The starting design is an antibody Fv that sits across a helix, a long loop and a strand of phosphoribosylanthranilate isomerase from Acinetobacter baumannii, possibly just one domain of the enzyme. All structures and binding effects here are inferred by computation rather than observed.

Target: VAAGADAIGFVFFPPSPRHVTVEQAQELAQVIPPYVQMVGLFVNASATEIQDVLDCVPLDVLQLHGDETPEQCQEIARHCKRRWYK

Starting design: VH: QVQLQESGPGLVKPSETLSVTCTVSGGSVSTVLAKWGWIRQPPGKGLEWIGSITKDGYTYYNPSLKSRVTISVDTSKNQFSLKLSSVTAADTAVYYCARYQRVIRDGWIDFNESENLHWGQGTLVTVSS VL: DIQMTQSPSTLSASVGDSVTITCRASQSINDDLAWYQQKPGKAPKLLIYKASNLQSGVPSRFSGSGSGTEFTLTISSLQPDDFATYYCQQDYLSPLTFGQGTKLEIK

Predicted starting complex, target first:
């Protein structure tokens, strides 16, 4: 049973004590097994801000945990070419 | 196993800069998932978080102190330091350094500072004429 | 900033009693709350994290509960070693903030 248990999430929201820098996430990504899904959590970030992270960290899925409207989430997903959830 | 030891001047004159250094042993300041922090406690009073730093120099500061505080890391000496400028008697406190260790919880890299916080012994710094 | 308010400021109890200390947050912090014990001249020691999880090595007579804005630390069957000052701390948003402390005095 590999469902859900094979994912690791990264928080890219600086006010959170759980925030990781792009540099920290890059180093961790190098040691994460290829079968583990990498999720990035963002709060009210623009598509451009998210893409800047994606240029450095190979996230598989985006978690959009802010006040983003469904339309904003769809625009981000189209721009960044990633699946998303709230 | 990780040990944190503060060292500082003990006494600082008003308006000068307070400087405290934390030396890490039994572990490395270059740990990728750690944050290295400072917390202070005025005598007989409660605790105040000052800020923290990653090995790559990314800093988190308490807004109440941000204009006066600088935290730095020296990976070659396995140390991190606090400088607080323009001090007054209100800055008299025991200064603690701390390591905030990260863990994976429920599939997340959760920097749960409360679960994995290691404290130094503390060092008193007095601001007096 | 998230303000953390503890009550009472001082609590007197006898060995064997059960006591409860309350911590209120100025806004919801979900369950991102920790409890610390501090004895004179020592650094704080973590007791409870994530509101209700007992830190390894901490006696089971310590327990935490709550979520949102109201949290409690309960110490059952007080021992002489439990004389100390207790602090709550939120780690939901920076800046990390602490309650003002509760001094537990053993009669």
């Amino acid at each position: 049973v590999a469902a859900g248990a094979d994912a690791i999430g990264f928080v890219f929201f600086p006010p959170s004590p759980r925030h990781v820098t792009v540099e920290q996430a890059q180093e961790l990504a190098q040691v994460i097994p290829p079968y583990v899904q990498m999720v990035g959590l963002f709060v009210n970030a623009s598509a451009t801000e998210i893409q800047d992270v994606l240029d450095c960290v190979p996230l598989d899925v985006l978690q959009l945990h802010g006040d983003e409207t469904p339309e904003q989430c769809q625009e981000i997903a189209r721009h960044c070419k990633r699946r998303w959830y709230k | 196993q990780v040990q944190l030891q503060e060292s500082g001047p003990g006494l600082v004159k008003p308006s000068e800069t307070l400087s405290v250094t934390c030396t890490v042993s039994g572990g490395s300041v270059s740990t990728v998932l750690a944050k290295w922090g400072w917390i202070r406690q005025p005598p007989g009073k409660g605790l105040e978080w000052i800020g923290s730093i990653t090995k790559d120099g990314y800093t988190y500061y308490n807004p109440s102190l941000k204009s006066r505080v600088t935290i730095s890391v020296d990976t070659s000496k396995n140390q991190f330091s606090l400088k607080l400028s323009s001090v007054t008697a209100a800055d008299t406190a025991v200064y603690y350094c701390a390591r905030y260790q990260r863990v994976i919880r429920d599939g997340w890299i959760d920097f749960n500072e409360s679960e994995n916080l290691h404290w130094g012994q503390g060092t008193l710094v007095t601001v007096s004429s | 900033d998230i303000q953390m308010t503890q009550s009472p400021s001082t609590l007197s109890a006898s060995v064997g009693d059960s006591v409860t200390i309350t911590c209120r947050a100025s806004q919801s912090i979900n369950d991102d709350l920790a409890w610390y014990q501090q004895k004179p001249g020592k650094a704080p020691k973590l007791l409870i994290y994530k509101a209700s999880n007992l830190q390894s090595g901490v006696p089971s007579r310590f327990s935490g509960s709550g979520s949102g804005t109201e949290f409690t630390l309960t110490i059952s069957s007080l021992q002489p070693d439990d004389f100390a000052t207790y602090y709550c701390q939120q780690d939901y948003l920076s800046p990390l903030t602490f309650g003002q402390g509760t001094k537990l005095e053993i009669k």

Numbering is sequential along each chain. Binder residues are marked VH or VL, and unmarked residues belong to the target. CDR-H1 and CDR-H2 meet the helix around Gln24 and the loop around His19. CDR-H3 reaches the strand at Gly9, while VL meets the loop from Pro15 to Arg18. Each variant is made from the best design so far, the parent, and compared with it.

Would VH tyrosine 58 to leucine help or hurt the interaction with the target?

Result: It is predicted to hurt, so the parent stays. In CDR-H2, the tyrosine rests against His19 and Thr21. A flat ring may suit that surface better than a branched chain, but the variant cannot be placed reliably enough to tell.

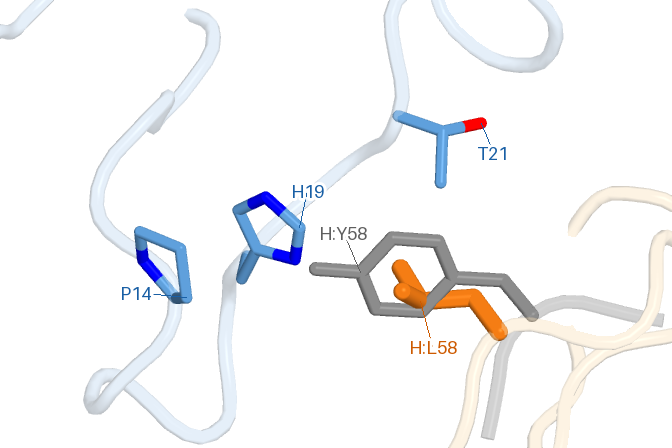
VH tyrosine 58 to leucine near Pro14, His19 and Thr21, with the old side chain gray, the new one orange and target residues blue. In every panel, a dashed line is a polar contact in that particular model; the description keeps to bonds found in a majority of the models.

Are VH alanine 34 to serine, VH phenylalanine 111 to tryptophan and VL serine 94 to tyrosine together enhancing, neutral or detrimental?

Result: Strongly enhancing in the prediction, and all three are kept. VL Tyr94, in CDR-L3, retains the serine's backbone hydrogen bond to Pro15 and adds packing along Pro15, Ser16 and Pro17. In CDR-H3, VH Trp111 lies against Val20, whereas the phenylalanine met Pro17 and Arg18. VH position 34 only grazes Gln24 either way, and VH Arg102 loses its bond to the His19 backbone. The larger rings plausibly bury more surface, though no edit is tested alone.

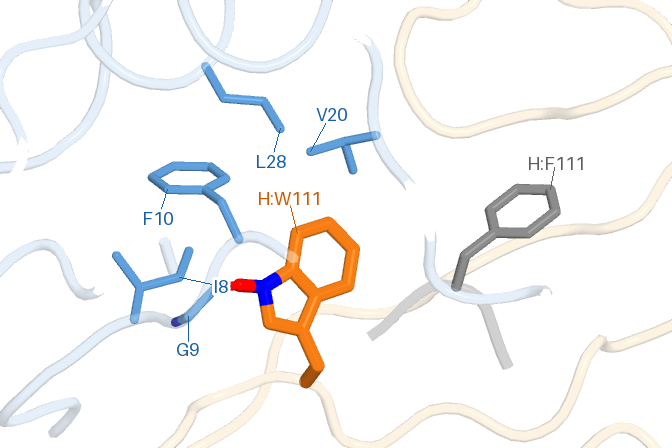
VH phenylalanine 111 to tryptophan near Phe10, Val20 and Leu28, with the old binder overlaid on the new pose.

What is the verdict on VH tyrosine 58 to alanine, VH aspartate 106 to asparagine and VH aspartate 110 to methionine?

Result: Detrimental, as modelled, and the parent stands. VH Ala58 gives up the packing on His19 and hardly reaches Thr21. Neither CDR-H3 aspartate has a stable contact in this parent, and of their replacements only VH Met110 brushes the target, from Ala7 to Gly9. VH Thr54 gains a hydrogen bond to Gln24 as VH Val32 loses one. The missing ring is a likely contributor.

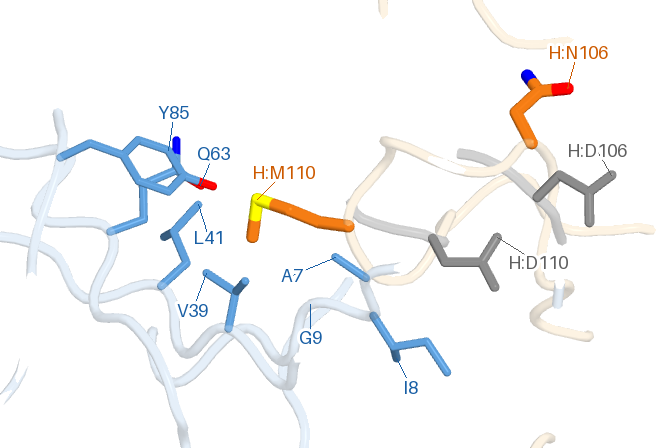
VH aspartate 110 to methionine and VH aspartate 106 to asparagine, with target residues including Ala7, Ile8 and Gly9.

Do VH tyrosine 58 to phenylalanine, VH isoleucine 109 to threonine and VL aspartate 91 to serine strengthen the binder's hold?

Result: No, predicted binding weakens, and the edits are dropped. The Fv takes a different pose. VH Phe58 leaves His19 and Thr21, and VH Thr109 lacks even the isoleucine's light touch on Gly9. VL Ser91 bonds to Thr48 through the backbone, where the aspartate formed a salt bridge with Arg18. Losing that charge pair may matter, but the move obscures each edit's share.

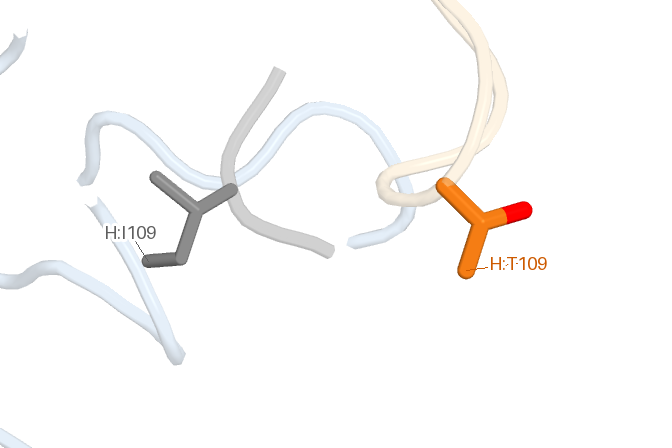
VH isoleucine 109 to threonine, with the old binder overlaid on the new pose and no target residue near enough to draw.

Would VH asparagine 116 to aspartate help or hurt?

Result: It is predicted to help, and the variant becomes the parent. Neither side chain has a lasting target contact from this CDR-H3 position, so the contacts do not explain the gain. The added charge might influence the loop's shape.

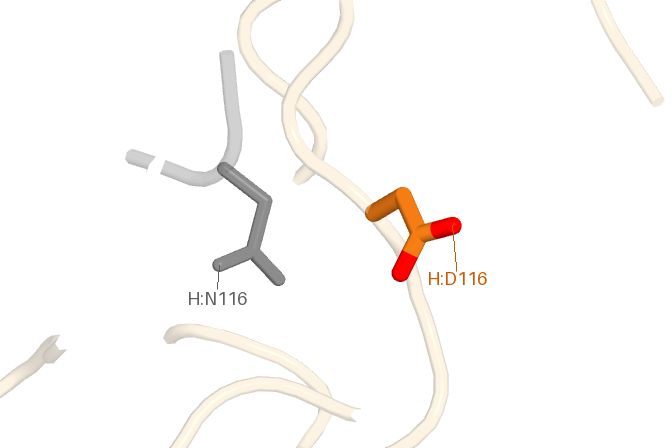
VH asparagine 116 to aspartate, with the old binder overlaid on the new pose and no target residue within drawing range.

How would you classify VH aspartate 56 to phenylalanine: enhancing, neutral or detrimental?

Result: Detrimental to computed affinity, so the aspartate stays. This CDR-H2 residue sits close to the like charge of Glu23, but it also hydrogen bonds to Thr21. Phenylalanine removes the repulsion and packs against Glu23 and Gln24, yet cannot make that bond, and VH Ile104 slips off Ile8. The polar contact appears worth more than the new packing.

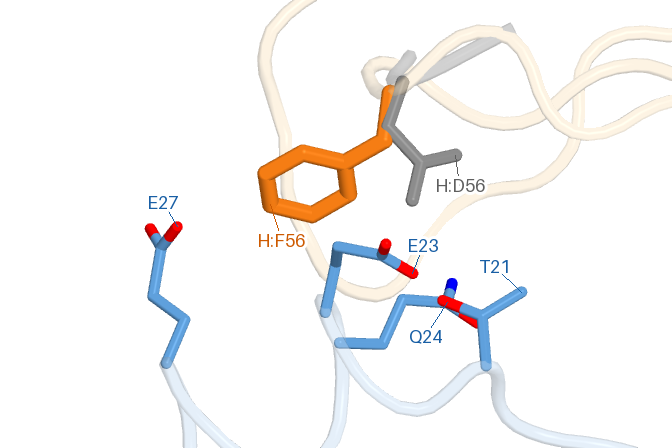
VH aspartate 56 to phenylalanine beside Thr21, Glu23, Gln24 and Glu27.

And the verdict on VH aspartate 56 to leucine with VH aspartate 110 to serine?

Result: Strongly detrimental in the model, and neither is kept. VH Leu56 leans on Glu23 without bonding to Thr21. VH Asp110 forms a salt bridge with Arg18 in this parent, and serine reduces that to simple packing. VH Ile109 gains contacts with Ile8, Gly9 and Leu28, which apparently cannot offset the polar losses.

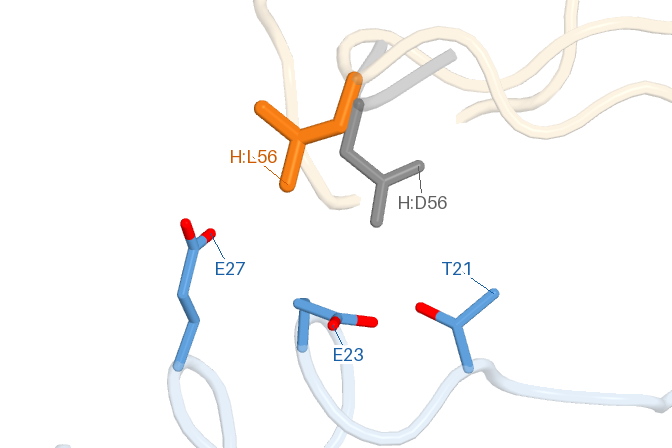
VH aspartate 56 to leucine beside Thr21, Glu23 and Glu27.

Does the binder hold more tightly with VH valine 32 to glycine, VH aspartate 56 to serine and VH tyrosine 60 to glycine?

Result: No, predicted binding is much weaker, and the parent remains. All three positions lose their steady contacts. In the parent, VH Val32 of CDR-H1 packs against Gln24 and Glu27, with a backbone bond to Gln24. VH Asp56 bonds to Thr21, and VH Tyr60 both bonds to and rests on His19. The smaller replacements probably cannot reach, and glycines may loosen the loops. VH Ile109 picks up Leu28, with no rescue.

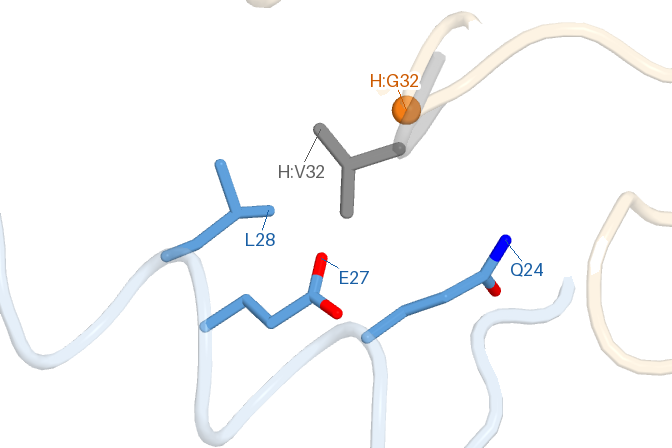
VH valine 32 to glycine near Gln24, Glu27 and Leu28.

Would VH serine 34 to asparagine, VH arginine 102 to tyrosine and VL aspartate 32 to threonine help or hurt?

Result: They are expected to help, and all three carry forward. VH Arg102 only skims Pro17 and Arg18, whereas the tyrosine packs against Pro17 and bonds to its backbone. Removing a positive charge near Arg18 may also be useful, although VL Thr32 in CDR-L1 gives up a salt bridge to that arginine. VH position 34 still just grazes Gln24. At the strand, VH Trp108 gains Phe10 and VH Ile109 gains a backbone bond with Gly9. The credit belongs to the group.

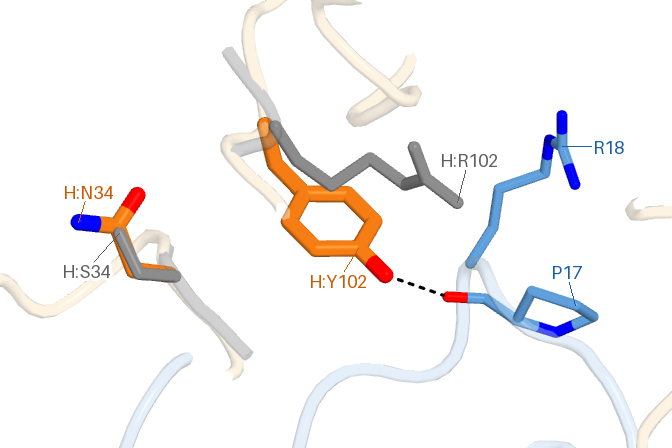
VH arginine 102 to tyrosine and VH serine 34 to asparagine, shown with Pro17 and Arg18.

Is VH glutamate 113 to leucine with VH leucine 117 to glycine enhancing, neutral or detrimental?

Result: Enhancing, by prediction, and this becomes the parent. Neither CDR-H3 position steadily touches the target before or after, so the effect is presumably indirect. VH Val32 shifts from Glu27 to Glu23, and VH Leu33 gains Gln24 and Glu27. Meanwhile, VH Lys55 loses its salt bridge with Glu27 and VH Tyr102 its bond to Pro17. These mixed changes offer no clear explanation.

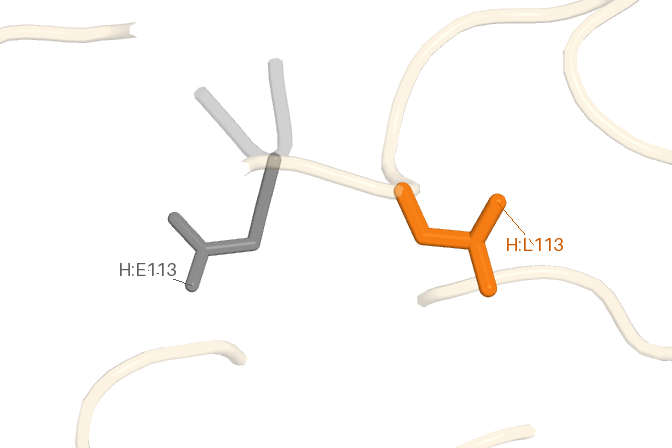
VH glutamate 113 to leucine, with the old binder overlaid on the new pose and no target residue close enough to show.

What is the verdict on VH lysine 35 to serine?

Result: Detrimental to predicted binding, so the lysine stays. From CDR-H1, its long side chain hydrogen bonds to the backbone at Pro17 and His19. Serine is probably too short to do this, and merely brushes Gln24. The helix contacts also shift: VH Val32 and VH Leu33 lose interactions with Gln24, while the salt bridge from VH Lys55 to Glu27 returns.

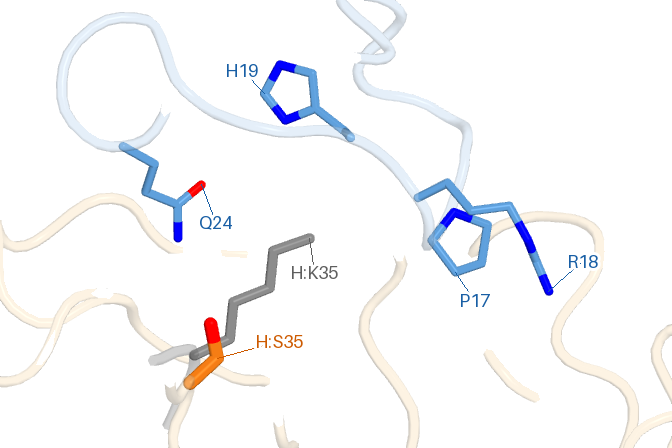
VH lysine 35 to serine with Pro17, Arg18, His19 and Gln24.

Do VH asparagine 34 to isoleucine, VL aspartate 91 to tyrosine and VL tyrosine 94 to aspartate strengthen the hold?

Result: No, modelled binding falls sharply, and the edits are discarded. VH Ile34 lacks the backbone bond to Gln24 that the asparagine makes in this parent. VL Tyr91 loses both the salt bridge and the backbone bond to Arg18. VL Asp94 keeps its hold on Pro15 but no longer covers Ser16 and Pro17. Exchanging the ring and the acid seems to leave each facing the wrong partner.

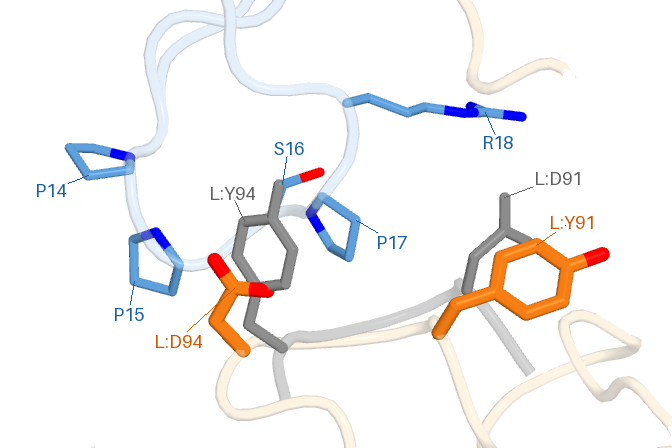
VL tyrosine 94 to aspartate and VL aspartate 91 to tyrosine along the loop from Pro14 to Arg18.

Would VH leucine 33 to glutamate, VH isoleucine 104 to asparagine and VH aspartate 110 to glutamate help or hurt?

Result: They are predicted to hurt, leaving the parent in place. VH Glu33 abandons the leucine's packing on Gln24, Glu27 and Leu28, perhaps repelled by Glu27. VH Asn104 leaves Val1 and Ala2 and only grazes Ile8. VH Glu110 preserves the salt bridge with Arg18, so suspicion falls mainly on the lost hydrophobic side chains.

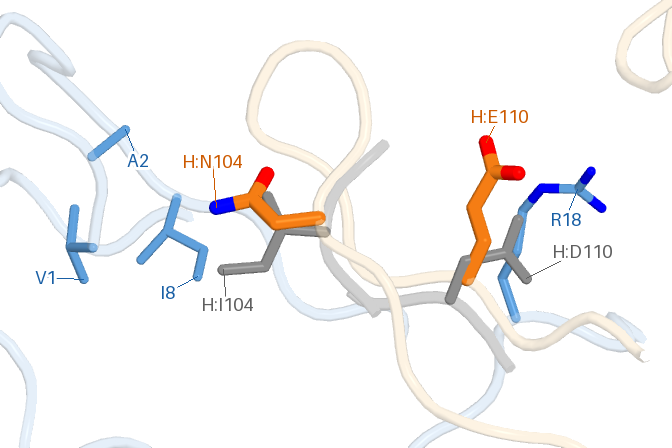
VH aspartate 110 to glutamate and VH isoleucine 104 to asparagine with Val1, Ala2, Ile8 and Arg18.

How would you classify VH glycine 107 to phenylalanine, VL aspartate 91 to glycine and VL tyrosine 92 to phenylalanine?

Result: Detrimental in the computation, and none is retained. VH Phe107 keeps the backbone bond with Gly9 and adds packing on Ala7, while VL position 92 touches the loop only lightly with either ring. VL Gly91 loses the salt bridge and backbone bond to Arg18, the likeliest cost, although the edit is not isolated.

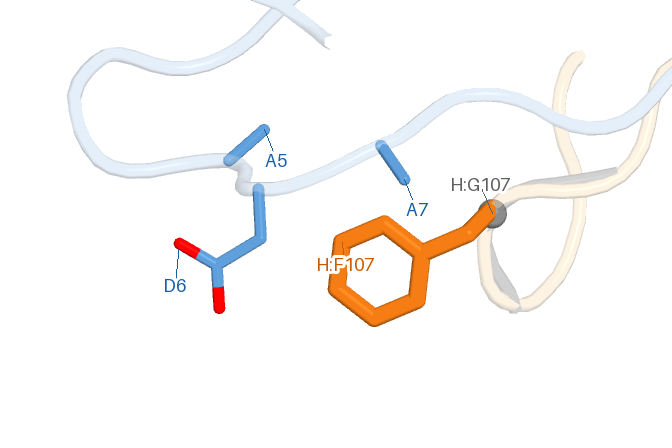
VH glycine 107 to phenylalanine beside Ala5, Asp6 and Ala7.

What is the verdict on VH threonine 54 to glycine with VL tyrosine 94 to arginine?

Result: Strongly detrimental, as predicted by the model, and the parent stays. The Fv adopts another pose, in which VH Gly54 lacks the threonine's faint contact with Thr21 and Gln24. VL Arg94 leaves the stretch from Pro15 to Pro17 for Thr48, Gln51 and a salt bridge with Asp52. Those new contacts seem a poor substitute for the original site.

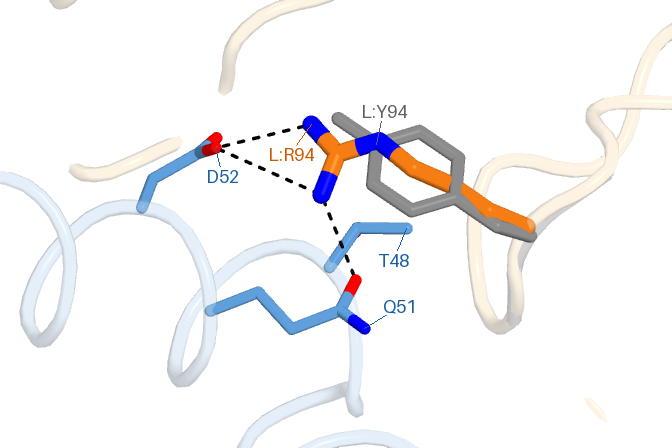
VL tyrosine 94 to arginine near Thr48, Gln51 and Asp52, with the old binder overlaid on the new pose.

The best design overall is the variant that introduces VH Leu113 and VH Gly117. It also carries VH Asn34, VH Tyr102, VH Trp111, VH Asp116, VL Thr32 and VL Tyr94. It is predicted to bind far better than the start, with a confidently modelled interface.

Final design: VH: QVQLQESGPGLVKPSETLSVTCTVSGGSVSTVLNKWGWIRQPPGKGLEWIGSITKDGYTYYNPSLKSRVTISVDTSKNQFSLKLSSVTAADTAVYYCARYQYVIRDGWIDWNLSEDGHWGQGTLVTVSS VL: DIQMTQSPSTLSASVGDSVTITCRASQSINDTLAWYQQKPGKAPKLLIYKASNLQSGVPSRFSGSGSGTEFTLTISSLQPDDFATYYCQQDYLYPLTFGQGTKLEIK

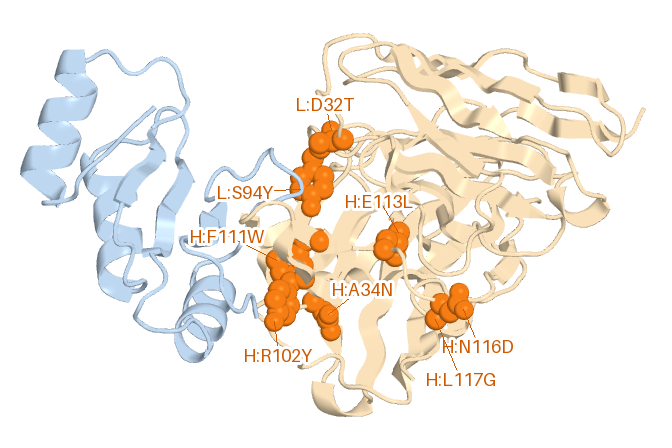
The whole final complex, with the target pale blue, the binder pale orange and side chains that differ from the start as orange spheres.

What does this target want from a binder? Along the loop, the predictions favor aromatic rings: VL Tyr94 over Pro15 to Pro17, VH Tyr58 and VH Tyr60 at His19, and VH Trp111 against Val20. They also favor precise polar partners, with acids at VL 91 and VH 110 for Arg18, VH Lys35 reaching the loop backbone, and VH Asp56 bonding to Thr21.

On the helix, the favored design has hydrophobic VH Val32 and VH Leu33, with VH Tyr102 ending up against Leu28. Toward the strand, VH Ile104, VH Trp108 and VH Ile109 supply nonpolar packing, while the backbones of VH Gly107 and VH Ile109 pair with Gly9. Many of these preferences rest on grouped edits or on contacts alone.

The predictions argue against shortening side chains that reach the loop, making the hydrophobic contacts polar, or trading VH Asp56 for bulk. CDR-H3 positions away from the target are worth exploring, since changes there improve predicted binding without direct contact.